# Recognizing an exposed strand of ribosomal protein bL17

A strand on a protein's surface presents two chemistries at once: backbone groups that can form hydrogen bonds, and side chains that a partner must accommodate. On large ribosomal subunit protein bL17, the site addressed here mixed hydrophobic side chains with flexible, positively charged lysines and arginines, spread over strands and an adjoining loop. The binder was a nanobody (VHH).

Target sequence: MIKNRGSRKLSVTSAHRRSLLRNLATSLFLHEKITTTLAKAKEVSGFSERLITVAGRKDVNAKRAVAKEISNKEVMKKLFEVLVPRYEGRKGGFTRIYKLGTRKGDRASTAIIQLLA

Starting nanobody: QVQLVESGGGSVQAGGSLRLSCAASGTKLEKQPVGWFRQAPGKEREGVAALLHFIDYSYYADSVKGRFTVSLDNAKNTVYLQMNSLKPEDTALYYCAAVSPVDGYILDSSDYKYWGQGTQVTVSA

Backbone model:
Amino acid sequence: MIKNRGSRKLSVTSAHRRSLLRNLATSLFLHEKITTTLAKAKEVSGFSERLITVAGRKDVNAKRAVAKEISNKEVMKKLFEVLVPRYEGRKGGFTRIYKLGTRKGDRASTAIIQLLA
Amino acid sequence: QVQLVESGGGSVQAGGSLRLSCAASGTKLEKQPVGWFRQAPGKEREGVAALLHFIDYSYYADSVKGRFTVSLDNAKNTVYLQMNSLKPEDTALYYCAAVSPVDGYILDSSDYKYWGQGTQVTVSA
Repeated sequence: MIKNRGSRKLSVTSAHRRSLLRNLATSLFLHEKITTTLAKAKEVSGFSERLITVAGRKDVNAKRAVAKEISNKEVMKKLFEVLVPRYEGRKGGFTRIYKLGTRKGDRASTAIIQLLA
Repeated sequence: QVQLVESGGGSVQAGGSLRLSCAASGTKLEKQPVGWFRQAPGKEREGVAALLHFIDYSYYADSVKGRFTVSLDNAKNTVYLQMNSLKPEDTALYYCAAVSPVDGYILDSSDYKYWGQGTQVTVSA
């Protein structure tokens, strides 16, 4: 059996998934709510909350780390100037997910993820 | 103590309109999901609409989309379900519900804590 394509597919899939997470997090920070699949909402929730936590350090290393994930300059400014101060003193729980539809009737559930005010 | 009281049910001919009200005490409806559910005889309770006012969002079951509208009067702490172009299939006991667990499904009845008594809607051909 030929195996070498599985390794390459996993690498491409990881890069594609990471790019998707960056785009979703950028949209979430900009608009403070987005609609996506439940699976993506759960992933971007953790990803976005980690970015807010890292940004809370405010040092050069924090700015560099966040800049690897968020290239949009306006969103970068909002993150450090608006979102970080909003959540100062809070340890996690910066997002909330609302699952649209019902538990039984939907395998590709749509969800809303929001930043908490 | 949270209480929800529905009103506005009644009988109407197909094509008609009704507006249901859900007045709440003991909680602010603007701060959490509020759901409308219905149960026809011999059927399971189904989600009809949900209002997430705090993020300016409303969601509708496919069967009522475009015909039903949910809204909030915050001063009265009351959610409305405006039902237009009613069909006999809309005949049911209608309930409002509030305060779902964190991370719940907005049209899943098992994810809502507080319920009203229901108001009957009957649509004749």

Residues are numbered sequentially along each chain, without an antibody numbering scheme. All structures and outcomes below were computed from a structural model and, though plausible, have not been verified by experiment.

Initially, the binder's Pro33 in CDR1 and Leu52 and Phe54 in CDR2 gathered around target Tyr98. CDR3 ran alongside target residues Lys99 to Arg103, where binder Asp108 and Asp111 formed salt bridges with the arginine. Each step was compared with the parent sequence, meaning the best design up to that point.

## Phenylalanine in place of Asp56

With phenylalanine in place of Asp56 in CDR2, predicted affinity stayed about the same. Both side chains only grazed target Lys33, so neither the charge nor the ring appeared to contribute much. The change was not kept.

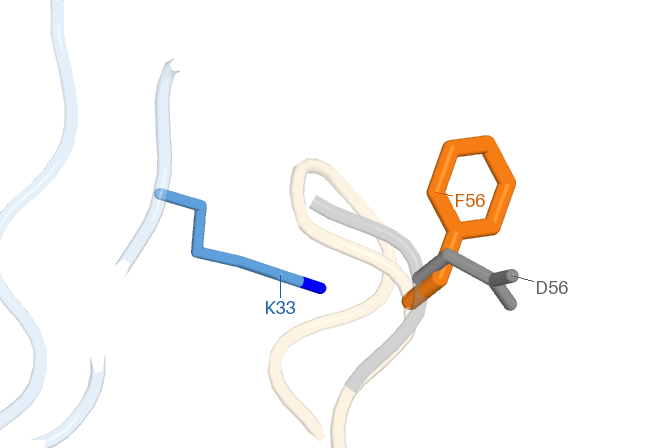
Phenylalanine in place of Asp56 near target Lys33, with the old side chain in gray, the new one in orange and the target in blue. These views use one predicted model apiece and draw its polar contacts as dashes; the text counts only contacts that most of the models share.

## Tryptophan in place of Tyr105, valine in place of Ile106

Tryptophan in place of Tyr105 and valine in place of Ile106, both in CDR3, improved the modelled interface. The tyrosine had lain against target Lys99, Gly101, Thr102 and Arg103; tryptophan kept these contacts and also reached Leu38, Leu100 and Ser109. Valine preserved the backbone hydrogen bond to target Lys99 and the contact with Leu100, and added packing against Lys99.

The broader indole ring plausibly covered the target loop more fully, although the two contributions could not be separated. Both changes entered the parent sequence.

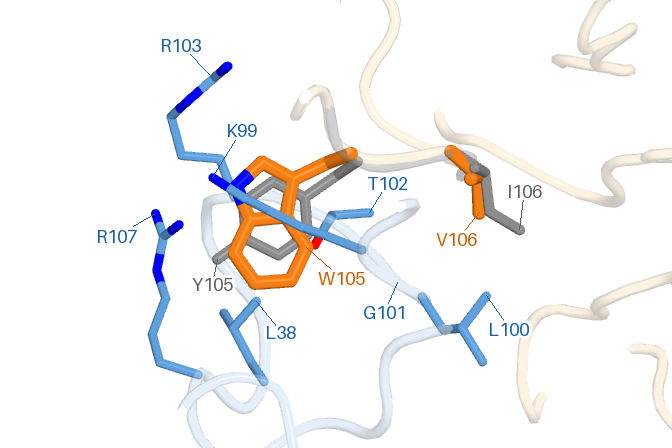
Tryptophan in place of Tyr105 and valine in place of Ile106, with target Leu38, Lys99 to Arg103, and Arg107.

## Tryptophan in place of Ile55, glutamine in place of Asp111

This step put tryptophan in place of Ile55 in CDR2 and glutamine in place of Asp111 in CDR3, and predicted affinity decreased sharply. Ile55 had rested against target Lys33 and Ile112, its backbone hydrogen-bonded to the lysine, while Asp111 had paired with target Arg103. The variant could not be placed reliably on the target. Crowding by the large ring, loss of the negative charge, or both may have been responsible, and neither change was retained.

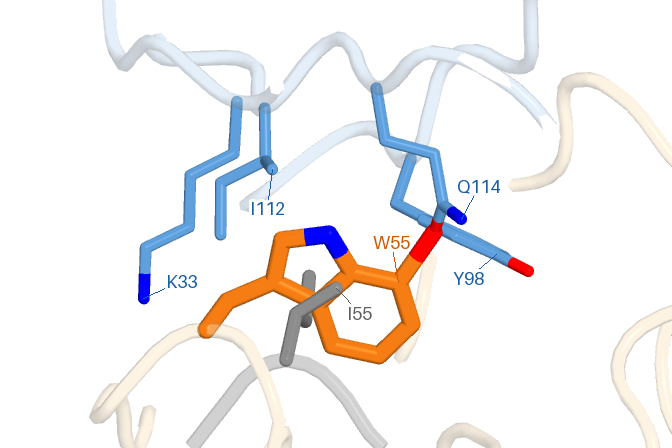
Tryptophan in place of Ile55, with target Lys33, Tyr98, Ile112 and Gln114.

## Aspartate in place of Trp105

Aspartate in place of Trp105 caused a large decrease in predicted affinity and was discarded. The indole had spanned target Leu38, Ser109 and the stretch from Lys99 to Arg103; without it, no dependable binding geometry emerged. The nearby positive charges apparently could not compensate a short carboxylate for so much lost surface.

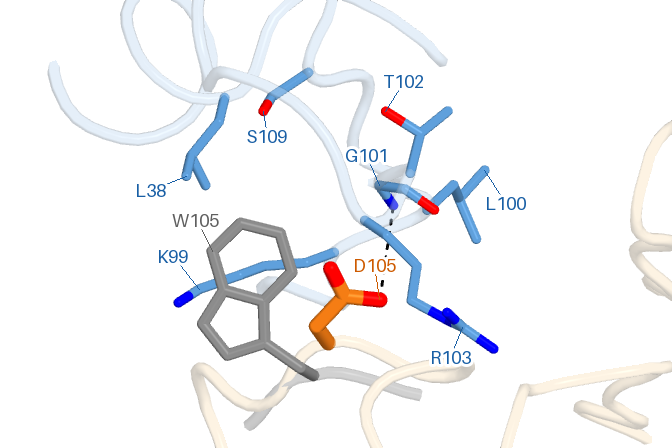
Aspartate in place of Trp105, with target Leu38, Lys99 to Arg103, and Ser109.

## Aspartate in place of Lys113

Aspartate in place of Lys113 in CDR3 left predicted affinity essentially unchanged. Neither residue made lasting contact with the target, which probably explained why a charge reversal was tolerated. A hydrogen bond from the backbone of binder Asp103 to target Lys99 disappeared at no evident cost. The parent sequence stood.

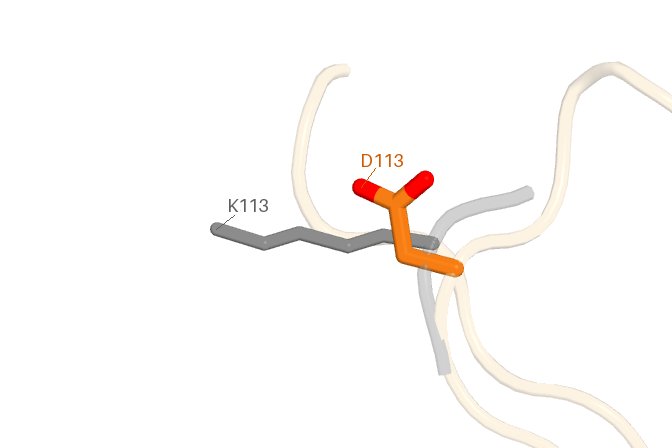
Aspartate in place of Lys113, with no target residue near enough to be drawn.

## Leucine in place of Tyr57 and Tyr59

With leucine in place of both Tyr57 and Tyr59 in CDR2, the modelled interface deteriorated. Each leucine still touched target Leu100, but position 57 lost target Ile112 and position 59 lost target Gly101. Hydrophobicity alone thus seemed insufficient at one or both positions, where a flat ring had offered greater reach. The pair was set aside.

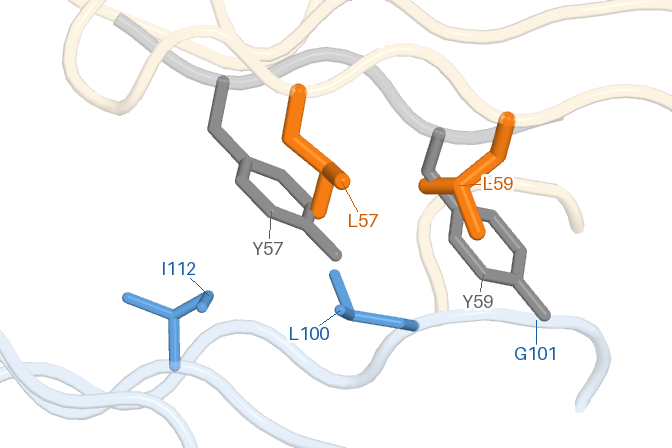
Leucine in place of Tyr57 and Tyr59, with target Leu100, Gly101 and Ile112.

## Phenylalanine in place of Pro33, aspartate in place of Ile55

Phenylalanine in place of Pro33, combined with aspartate in place of Ile55, greatly decreased predicted affinity. The proline had touched target Tyr98 and the isoleucine target Lys33 and Ile112, but the variant's position was too uncertain to assign new contacts. A bulky ring may have disturbed CDR1, or a carboxylate may have been costly to bury beside target Ile112. Both changes were dropped.

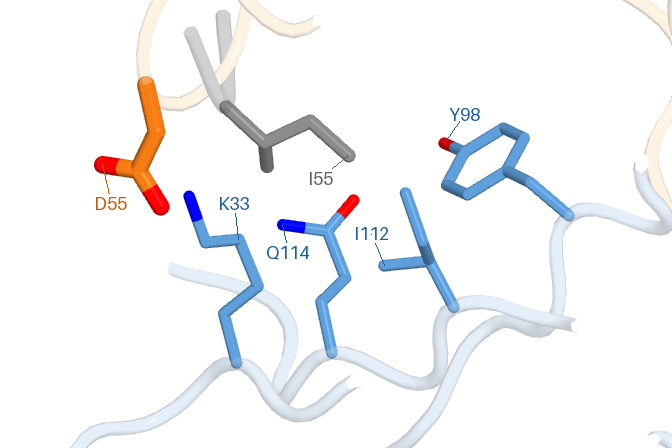
Aspartate in place of Ile55, laid onto the earlier design's pose, with target Lys33, Tyr98, Ile112 and Gln114.

## Valine in place of Pro33, serine in place of Trp105

Valine in place of Pro33 came with serine in place of Trp105, and predicted affinity decreased steeply. No trustworthy complex was obtained. Serine was presumably too small to replace the indole across the target loop, though altering the proline beside target Tyr98 could also have contributed. The parent sequence was retained.

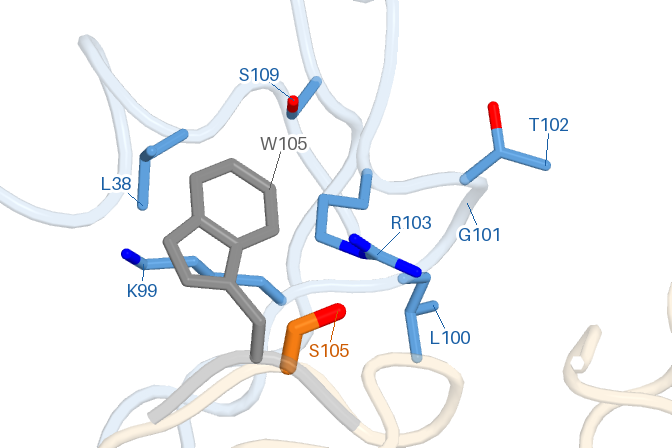
Serine in place of Trp105, with target Leu38, Lys99 to Arg103, and Ser109.

## Glycine in place of Ser110

Glycine in place of Ser110 in CDR3 made no appreciable difference to predicted affinity. The serine's hydrogen bond to target Arg103 was lost, and glycine supplied nothing in return. That bond was probably dispensable because binder Asp108 and Asp111 already held the same arginine. Serine stayed in the parent sequence.

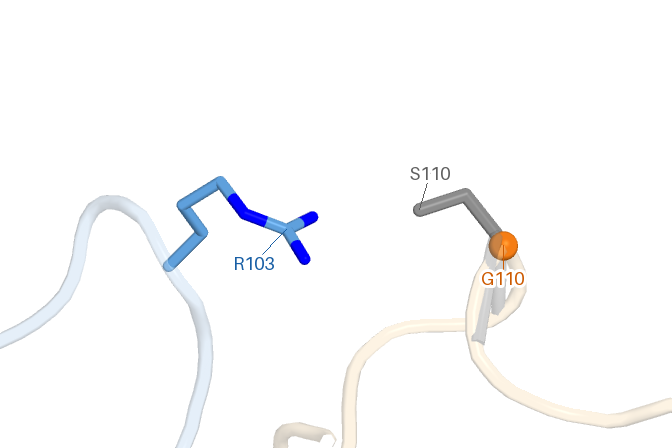
Glycine in place of Ser110, with target Arg103.

## Isoleucine in place of Val102

With isoleucine in place of Val102 in CDR3, the modelled interface was about as good as before. Valine had packed against target Arg96, whereas the larger isoleucine merely brushed Arg96 and Ile97. Binder Gly104 also lost its backbone hydrogen bond to target Lys99. The contacts did not explain why these losses cost so little, and the change was not adopted.

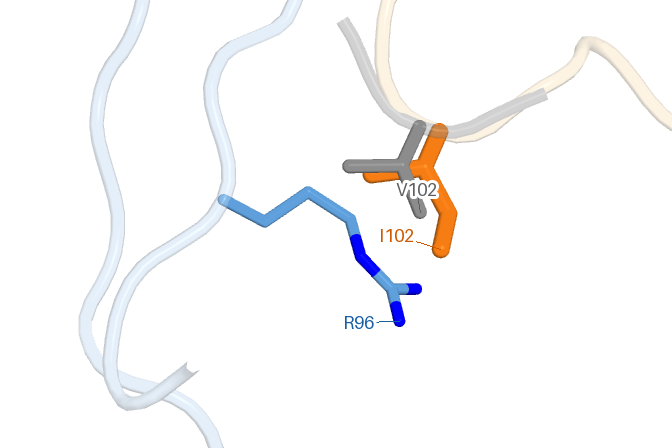
Isoleucine in place of Val102, with target Arg96.

## Methionine in place of Gly104

Methionine in place of Gly104 in CDR3 produced a large increase in predicted affinity. Glycine had offered only a backbone hydrogen bond to target Lys99. Methionine kept it, added another to the backbone of target Ile97, and laid its side chain against target Tyr98. Binder Asp103 exchanged its bond to Lys99 for one to the Ile97 backbone, while binder Val102 left target Arg96.

A flexible, polarizable thioether suits an aromatic neighbor, and the gain probably combined this packing with more extensive pairing along the target strand. Met104 was carried forward.

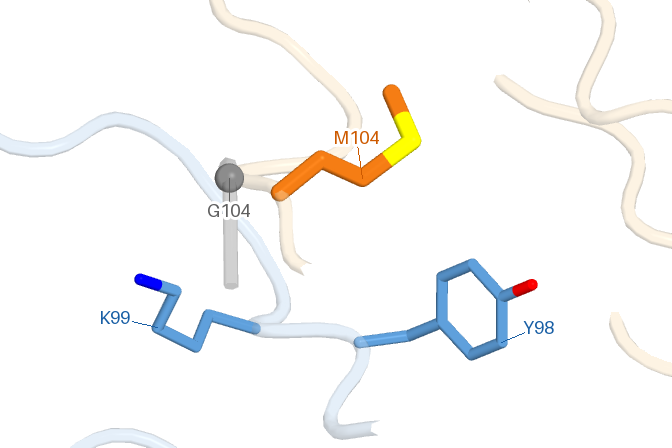
Methionine in place of Gly104, with target Tyr98 and Lys99.

## Isoleucine in place of Tyr59, glutamate in place of Asp103

When isoleucine in place of Tyr59 accompanied glutamate in place of Asp103, the modelled interface deteriorated markedly. Isoleucine kept target Leu100 but lost Gly101. Glutamate formed salt bridges with target Lys42 and Lys99 and leaned on Ile97 and Lys99, giving up aspartate's hydrogen bond to the Ile97 backbone.

Elsewhere, binder Val102 gained a backbone bond to target Ile97 and binder Phe54 reached target Gln114, but Ile55 lost target Tyr98 and Trp105 lost target Leu100 and Ser109. Exposed salt bridges compete with water and may not have repaid the disturbed packing. Neither change was kept.

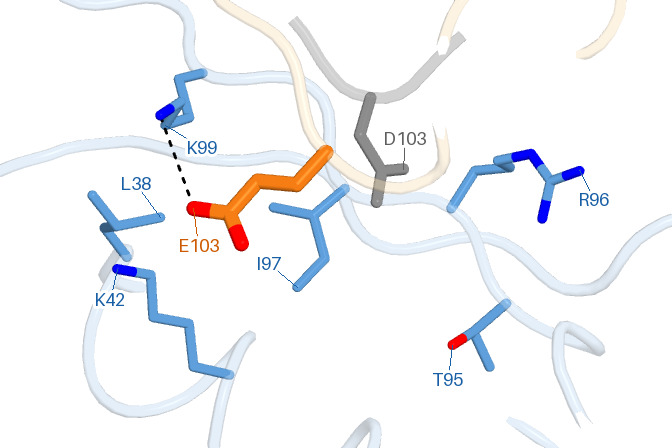
Glutamate in place of Asp103, with target residues including Lys42, Ile97 and Lys99.

## Serine in place of Glu30, valine in place of Tyr57

Serine in place of Glu30 in CDR1, together with valine in place of Tyr57, increased predicted affinity. Position 30 had no persistent target contact before or after. Valine retained target Ile112 but gave up the tyrosine's contact with Leu100. The contacts therefore did not account for the gain, and neither change could be credited alone, but a ring at position 57 was evidently unnecessary. Both joined the parent sequence.

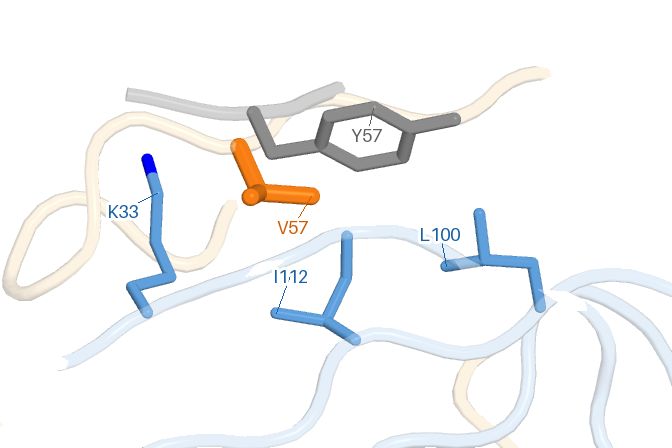
Valine in place of Tyr57, with target Lys33, Leu100 and Ile112.

## Aspartate in place of Trp105 in the updated parent sequence

Aspartate in place of Trp105, now alongside Ser30, Val57 and Met104, decreased predicted affinity and was rejected. This time a complex could be modelled, and of the indole's target partners only Lys99 remained. Binder Leu107 lost both its backbone bond and its packing with target Gly101, and binder Ile55 no longer packed against target Lys33. The tryptophan thus appeared to help seat other residues as well.

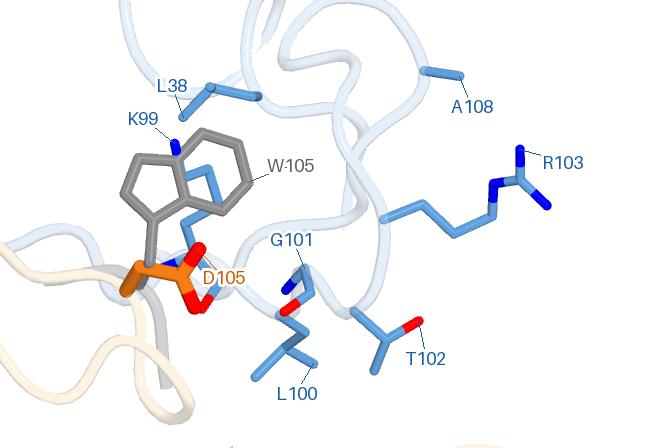
Aspartate in place of Trp105, with target Leu38, Lys99 to Arg103, and Ala108.

## Glutamate in place of Trp105

With glutamate in place of Trp105, the modelled interface deteriorated severely. The longer acid touched target Lys99 and Gly101 and hydrogen-bonded to the Thr102 backbone, but missed Leu38, Leu100 and Arg103. Binder Leu107 again detached from target Gly101, and binder Asp108 lost its bond to the backbone of target Arg103. New polar contacts, including one from the backbone of binder Pro101 to target Arg96, seemingly could not replace broad aromatic packing. Tryptophan remained.

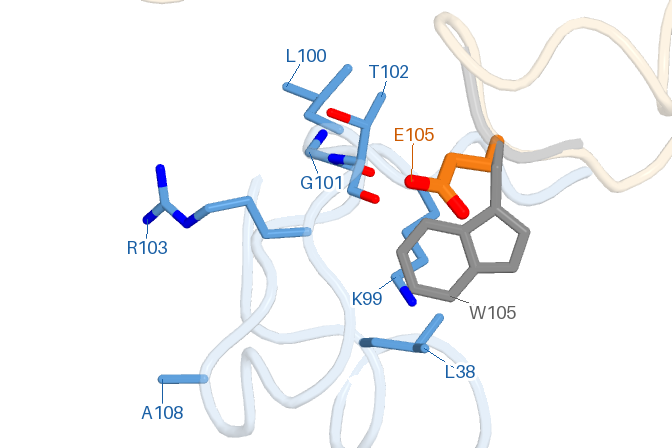
Glutamate in place of Trp105, with target Leu38, Lys99 to Arg103, and Ala108.

## Valine in place of Pro101, isoleucine in place of Asp103

Valine in place of Pro101 and isoleucine in place of Asp103, both in CDR3, decreased predicted affinity by a wide margin. Valine lost the proline's contact with target Arg96. Isoleucine lay against target Lys99 but could not reproduce aspartate's hydrogen bond to the Ile97 backbone. Binder Met104 lost its own bond to target Ile97, although binder Pro33 regained target Tyr98. The rigid proline, the polar aspartate, or both had probably held the loop against the strand. The changes were discarded.

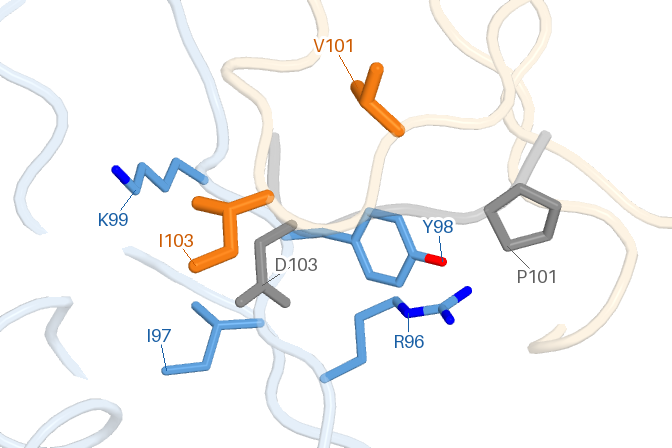
Isoleucine in place of Asp103 and valine in place of Pro101, with target Arg96, Ile97, Tyr98 and Lys99.

## The resulting nanobody

The best design overall carried Ser30, Val57, Met104, Trp105 and Val106. Its predicted affinity had increased greatly over the starting nanobody's, and its interface was modelled with confidence.

Final sequence: QVQLVESGGGSVQAGGSLRLSCAASGTKLSKQPVGWFRQAPGKEREGVAALLHFIDVSYYADSVKGRFTVSLDNAKNTVYLQMNSLKPEDTALYYCAAVSPVDMWVLDSSDYKYWGQGTQVTVSA

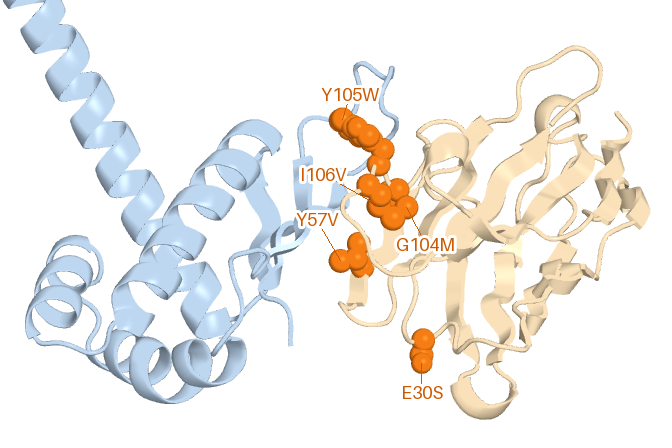
The whole final complex, with the target in pale blue, the binder in pale orange and the side chains that differ from the start as orange spheres.

## What the predictions favored

The predictions favored a CDR3 that paired its backbone with target Ile97, Lys99 and Gly101 through binder positions 104, 106 and 107, while covering the adjacent surface with hydrophobic side chains. The clearest preferences, each tested alone, were methionine over glycine at 104, against target Tyr98, and tryptophan over either acid at 105, across the target loop.

Evidence from paired changes was less decisive. It supported keeping the binder's rigid Pro101 beside target Arg96, its short hydrogen-bonding Asp103 at the target Ile97 backbone, its aliphatic Ile55 against target Lys33, and its aromatic Tyr59 over target Leu100 and Gly101. Compact valines sufficed at binder positions 57 and 106, while 56, 102, 110 and 113 tolerated the changes tried without benefit.

Negative charge had a place at binder Asp108 and Asp111, which paired with target Arg103. Even on this basic surface, however, the predictions disfavored adding acids at the expense of packing, as they did changes that pulled binder Met104 or Leu107 from their backbone partners.